Substitutions in a nanobody against a Brachypodium zinc-binding domain protein

The target is a reverse transcriptase zinc-binding domain-containing protein from Brachypodium distachyon.

Target sequence: MAWLHDEGLSEDATCPLCNQELETIDHLLQCPFSRSLWFDALSIFGWGFWTPSPLATLKCWWTDFLSIRGPARKKASSVVLLILREIWLERNCLIFRNIDRPRHIILDGIRLEVARWKEVGLLRD

Starting nanobody, numbered sequentially along the chain: QVQLQESGGGLVQPGGSLRLSCAASGSTSGILLMGWYRQPPGKQREWVATIFIDGVIDYADSVKGRFAISRDNAKNTVYLQMNDLKPEDTAVYYCNALDLDGESWGQGTQVTVSS

A model of the two together, with the target as the first chain:
Amino acid sequence: MAWLHDEGLSEDATCPLCNQELETIDHLLQCPFSRSLWFDALSIFGWGFWTPSPLATLKCWWTDFLSIRGPARKKASSVVLLILREIWLERNCLIFRNIDRPRHIILDGIRLEVARWKEVGLLRD
Amino acid sequence: QVQLQESGGGLVQPGGSLRLSCAASGSTSGILLMGWYRQPPGKQREWVATIFIDGVIDYADSVKGRFAISRDNAKNTVYLQMNDLKPEDTAVYYCNALDLDGESWGQGTQVTVSS
Repeated sequence: MAWLHDEGLSEDATCPLCNQELETIDHLLQCPFSRSLWFDALSIFGWGFWTPSPLATLKCWWTDFLSIRGPARKKASSVVLLILREIWLERNCLIFRNIDRPRHIILDGIRLEVARWKEVGLLRD
Repeated sequence: QVQLQESGGGLVQPGGSLRLSCAASGSTSGILLMGWYRQPPGKQREWVATIFIDGVIDYADSVKGRFAISRDNAKNTVYLQMNDLKPEDTAVYYCNALDLDGESWGQGTQVTVSS
């Protein structure tokens, strides 16, 4: 059990995001905390239907998402990376800084970054 | 799995500089981010800096403006340039990577800032 757990760091390998099950890499997608954040963040773009399922694996879901063809691919990839980054950073805040950020703060951060992208011409729609 | 190898640690005087390197090998095509952590003597491991696959960078407040993370994509290597080093920067520095199969850690490199 070493993919998200530092060797010898903790006997409690419970996911710090949801506090319900052992942490796996897939908890960046499938755990109740992550799925709720994915839904809310993707819904900003009308993409709530792309929310990872409770059985999603990072490898399969990421590969499927990157297989999108056409003009939306770059925008979708950027948005997905932003959301994944914010979940990863919250996980790190919980483990390494003992800081728990409210969900609305995380979502506001995502909204602000998207607004900044639009201002500098990285996201045009 | 990704394997990580750090280098560049050592002894340096306060105000000095060091550059750490972390080379990733193995199945590197799925790396989403790489970063640096440190464990000061007798303290818990703490986050230092992260660079994402798309080039976005974030730093801990304690090192912002003094440390710079960078990446050479062709070599799957990240660097940590550490300037204006202080005694409180003394720690074992660990490289970290997240890929689609999980999180990987290096063995650590000692940085000592002392007179």

All structures and effects described here come from computation, and none was measured by experiment.

L33F/I53S/E103D is predicted to impair binding severely. In the parent sequence, L33 in CDR1 rests against target W88, I53 in CDR2 touches target L81, and E103 in CDR3 lies against W88 while forming a salt bridge with target R91. The variant cannot be placed reliably on the target. Added bulk, lost hydrophobic surface or a shorter acid could each be responsible.

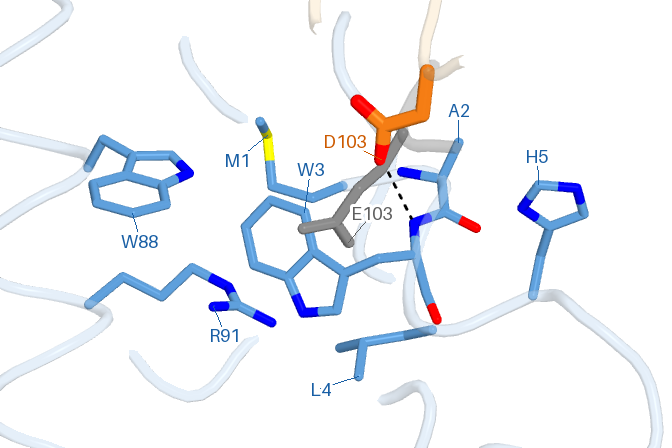
E103D near target W3, W88 and R91, with the old side chain in gray, the new one in orange and target residues in blue. In every panel, a dashed line is a polar contact in that particular model; only those that persist from model to model count as bonds in the text.

L33Y/L100F also brings a large predicted loss. Nanobody L100, in CDR3, normally sits against target L58, K59 and W62, and L33 against W88. With aromatic rings replacing both leucines, the binding mode becomes uncertain, perhaps because one or both rings fit these surfaces poorly.

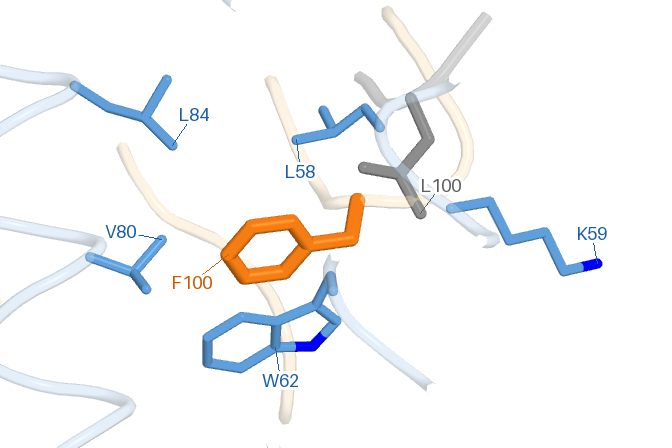
L100F with target L58, K59 and W62.

F52I/I53M underperforms badly in silico. In the parent's CDR2, F52 covers target R85 and W88, and I53 meets target L81. Both replacements are hydrophobic, yet no dependable complex emerges, which suggests that shape matters here as well as hydrophobicity.

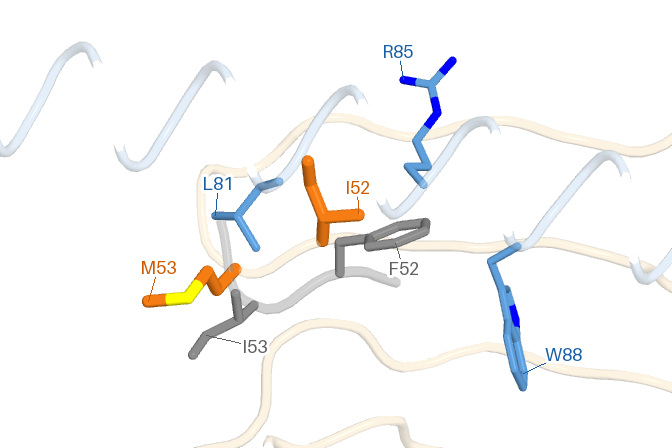
F52I/I53M with target L81, R85 and W88.

L33W/L100I is predicted to bind more weakly. Nanobody W33 still touches target W88, while I100 keeps target K59 and W62 but loses L58. The nanobody shifts, so that its D58 and D61 form salt bridges with target R97 and its D101 meets K59. However, its L98 and E103 leave W88 and its Y37 leaves target F96. The new charge pairs apparently fail to compensate for the lost packing.

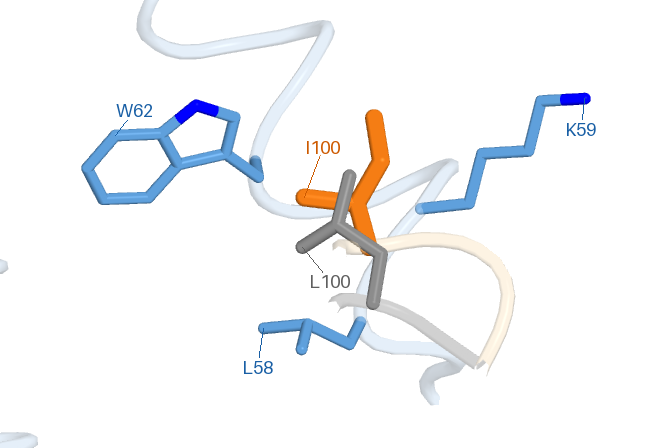
L100I with target L58, K59 and W62.

I53M/D58I gives a steep predicted loss, with no trustworthy placement. It replaces the branched CDR2 side chain on target L81 with a flexible one and removes the charge of nanobody D58, which only grazes target L89. I53M has now appeared in two heavy losses, though never alone.

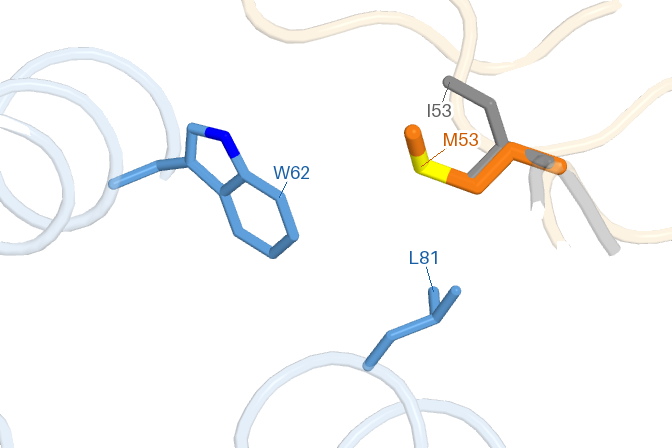
I53M with target W62 and L81.

L98R/E103D is predicted to bind far worse, and its orientation is unresolved. The parent's L98, in CDR3, lies against target I25 and W88, a nonpolar setting likely to suit arginine poorly. Aspartate at nanobody position 103 keeps the negative charge but may be too short to reach target R91.

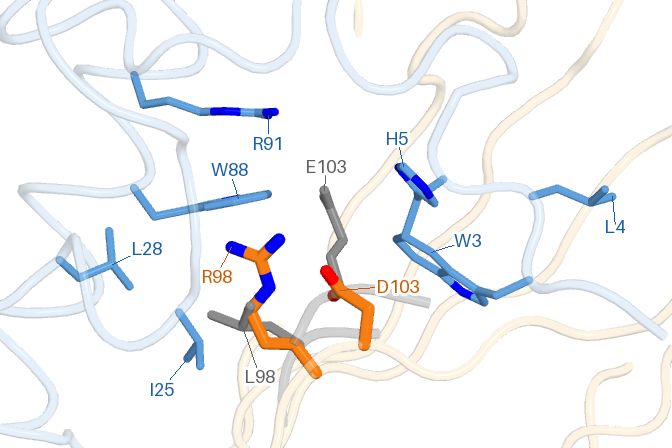
L98R/E103D with target I25, L28, W88 and R91.

F52L/L100Y/E103R is predicted to weaken binding sharply. It removes the ring that covers target R85 and W88, adds one beside target L58, K59 and W62, and reverses the charge facing target R91. Repulsion between the arginines is plausible, but without a credible complex the causes cannot be separated.

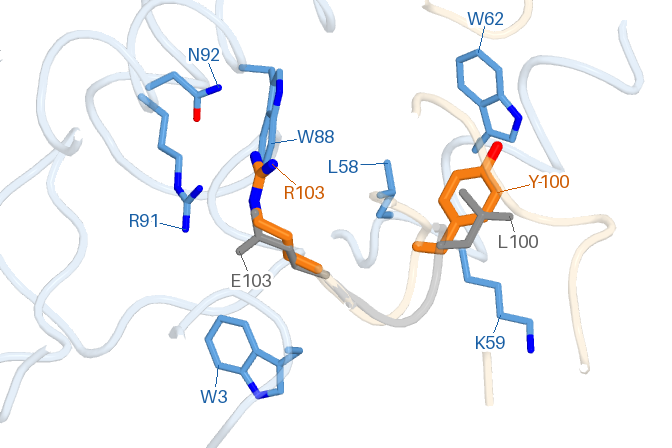
L100Y/E103R, overlaid on the parent's pose, with target L58, K59, W62, W88 and R91.

L32Y/D54Y falls far below the parent in silico. Nanobody L32, in CDR1, contacts target W62, and D54, in CDR2, contacts target L81. The variant finds no well-defined position, possibly because the larger tyrosines crowd these neighboring target residues.

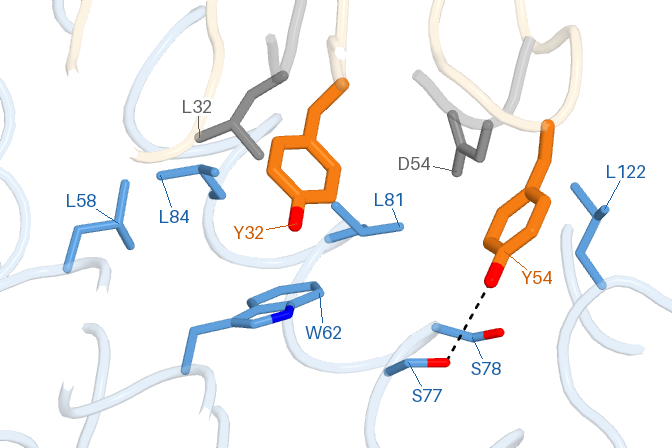
L32Y/D54Y with target L58, W62, S78 and L81.

L100V/G102R is predicted to improve binding. The smaller V100 retains target L58, K59 and W62, while nanobody R102, like the glycine before it, only brushes target I25. Nanobody L32 gains L58, and E103 loses its packing with target W88 but keeps the R91 salt bridge. A compact valine may let CDR1 settle closer, although the two substitutions were not tested separately. This variant becomes the parent sequence.

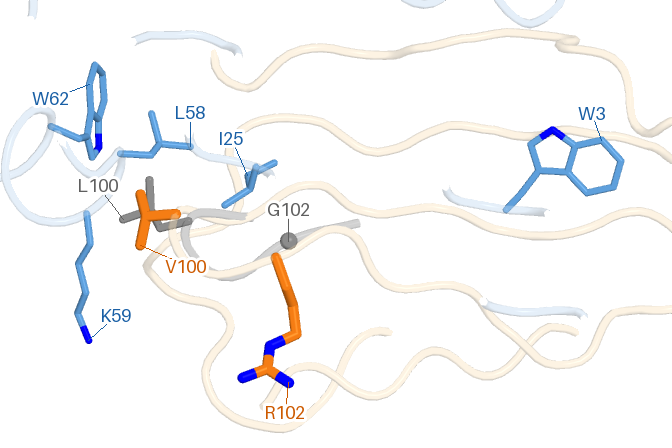
L100V/G102R with target I25, L58, K59 and W62.

I53E/R102F produces a large predicted loss and no reliable pose. Nanobody R102 has little contact to lose, whereas I53E puts a charge against the hydrophobic target L81. That makes the glutamate the likelier cause, though it is not isolated.

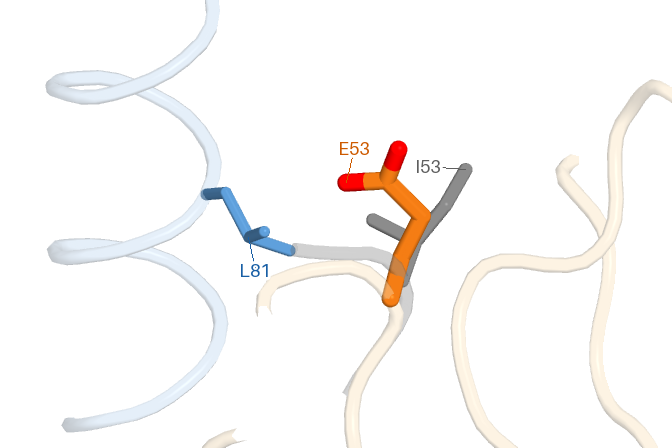
I53E with target L81.

F52S/L98K/R102E is predicted to bind much more weakly. In the current parent, F52 spans target R85, W88 and L89, and L98 meets target I25 and W88. Serine and lysine would strip much of this nonpolar cover, while the charge reversal at nanobody position 102 lies at the margin. The resulting complex is too uncertain to interpret.

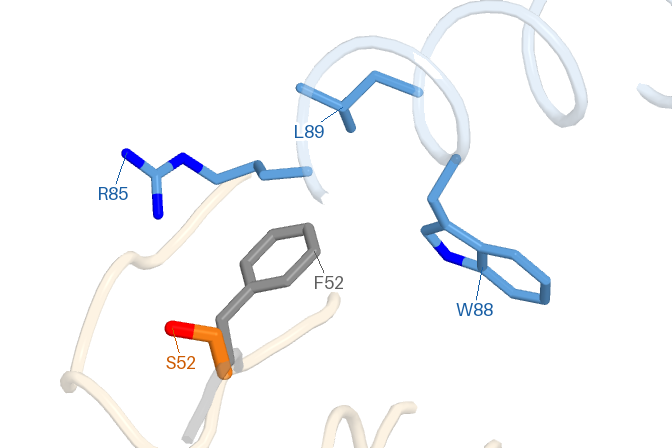
F52S, overlaid on the parent's pose, with target R85, W88 and L89.

D54K/N96V/E103R is predicted to impair binding greatly. Nanobody D54 now pairs with target R85 as well as touching L81, E103 pairs with target R91, and N96 in CDR3 skims target W88. Turning both acids into bases sets positive charges against the target's arginines, which may explain why the variant has no convincing binding mode.

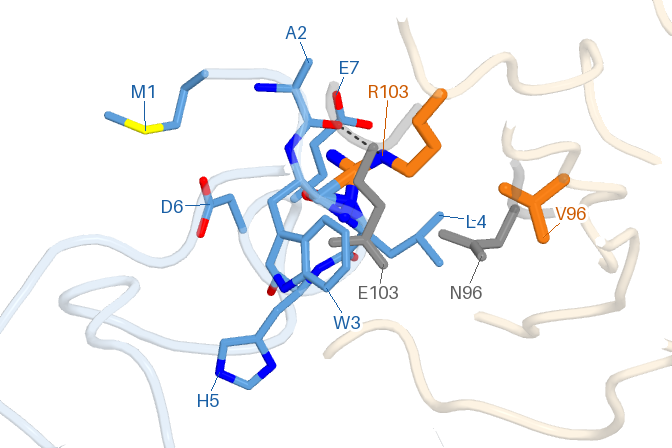
N96V/E103R with target residues M1 through E7.

F52L/L98F underperforms by a wide margin in silico. It takes an aromatic ring away from target R85, W88 and L89 and introduces one beside target I25 and W88. The overall composition is unchanged, yet the nanobody's placement becomes doubtful, again suggesting that local shape matters.

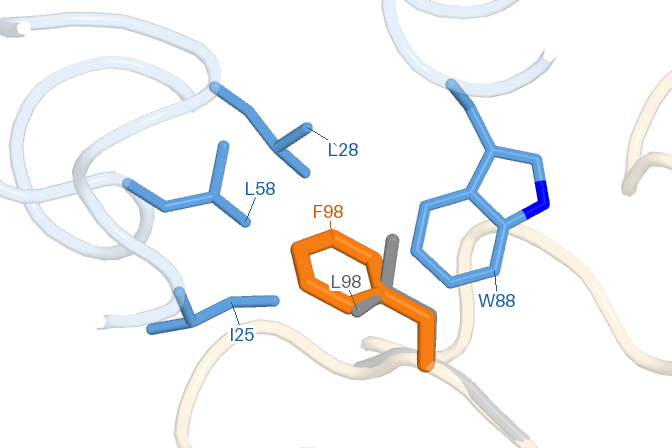
L98F, overlaid on the parent's pose, with target I25, L28, L58 and W88.

L33I/V56H yields a predicted gain. Nanobody I33 stays against target W88, and H56 in CDR2 stays against target R85. In the framework, R45 and W105 regain contact with target F96 while W47 loses it. These modest rearrangements do not clearly explain the gain or show which substitution provides it. Both are carried into the parent sequence.

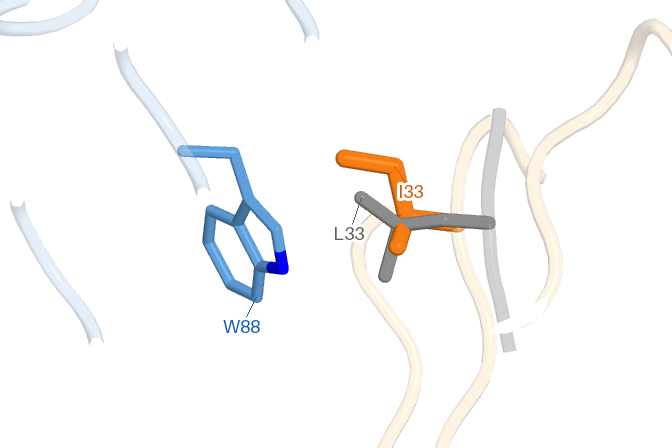
L33I with target W88.

D101L/R102F is predicted to bind worse. In CDR3, D101 forms a salt bridge with target K59, and leucine keeps the contact without the charge pairing. Nanobody F102 remains only marginally in touch with target I25, and E103 picks up target W3. The missing salt bridge is the most apparent explanation.

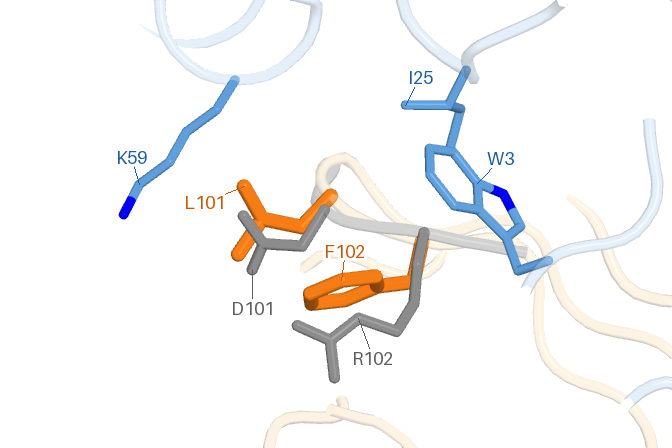
D101L/R102F with target W3, I25 and K59.

T50H/F52V/R102G outperforms the parent in silico. Nanobody T50, in CDR2, hardly reaches target W88 and N92, but H50 hydrogen-bonds to target R85 and lies against both R85 and L89. V52 gives up the phenylalanine's contacts with W88 and L89, keeps R85 and gains target L81. As the nanobody shifts, its I33 reaches R85 and its framework Q44 meets target F96 and R97.

Earlier variants that replaced F52 all fared poorly, and all retained T50. The larger histidine may therefore take over part of the ring's role, with valine making room for it. Restoring nanobody G102 leaves the faint contact with target I25 as it was, suggesting that the arginine is dispensable. All three substitutions enter the parent sequence.

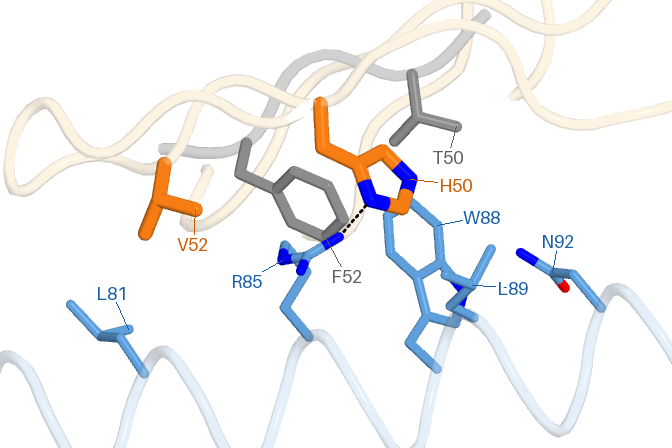
T50H/F52V with target L81, R85, W88, L89 and N92.

I33F/V100D leads to a large predicted loss, and the complex is no longer well defined. The parent's I33 fits against target R85 and W88, and its V100 against target K59 and W62. Aspartate might pair with K59, but it would also bring a charge up to the W62 ring. Phenylalanine at nanobody position 33 may contribute too, since every variant with an aromatic residue there has underperformed.

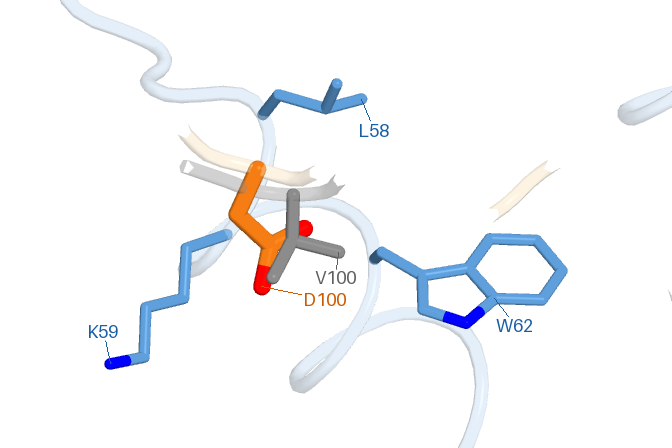
V100D, overlaid on the parent's pose, with target L58, K59 and W62.

The best design overall is the T50H/F52V/R102G variant, which differs from the starting nanobody by L33I/T50H/F52V/V56H/L100V. It is predicted to bind far better than the start, and its interface is modelled with confidence.

Final sequence: QVQLQESGGGLVQPGGSLRLSCAASGSTSGILIMGWYRQPPGKQREWVAHIVIDGHIDYADSVKGRFAISRDNAKNTVYLQMNDLKPEDTAVYYCNALDVDGESWGQGTQVTVSS

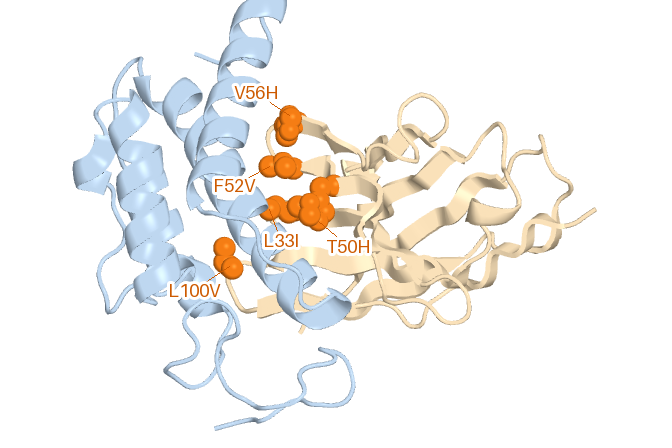
The final complex, with the target in pale blue, the nanobody in pale orange and side chains that differ from the start as orange spheres.

The predictions favor aliphatic side chains of modest size against this target's helices. Nanobody I33 meets target R85 and W88, and L98 sits among target I25, L28, L58, L84 and W88. Nanobody L32 and V100 share target W62, while V52 and I53 cover target L81. Histidine at nanobody position 50, paired with valine at 52, supplies packing and a hydrogen bond to R85, and H56 now rests against target E113 and W117. The framework matters too: Y37, Q44, R45 and W105 gather around target F96, Y37 hydrogen-bonds to target N92, and W47 touches target L89.

They also favor acids opposite the target's basic residues. Nanobody E103 pairs with R91, D101 with K59, E46 with R97, and D58 with R85, although D58 also lies near the like charge of target E86. Nanobody D54 hydrogen-bonds to target S78.

The computed results argue against aromatic rings at nanobody positions 32, 33, 98 and 100, charges at 53, 98 and 100, and removing or reversing the interface acids. Replacing I53, shortening E103, or shrinking F52 without H50 also accompanies predicted losses. Because every variant combines substitutions, these preferences are inferred from patterns and remain less certain for any single residue.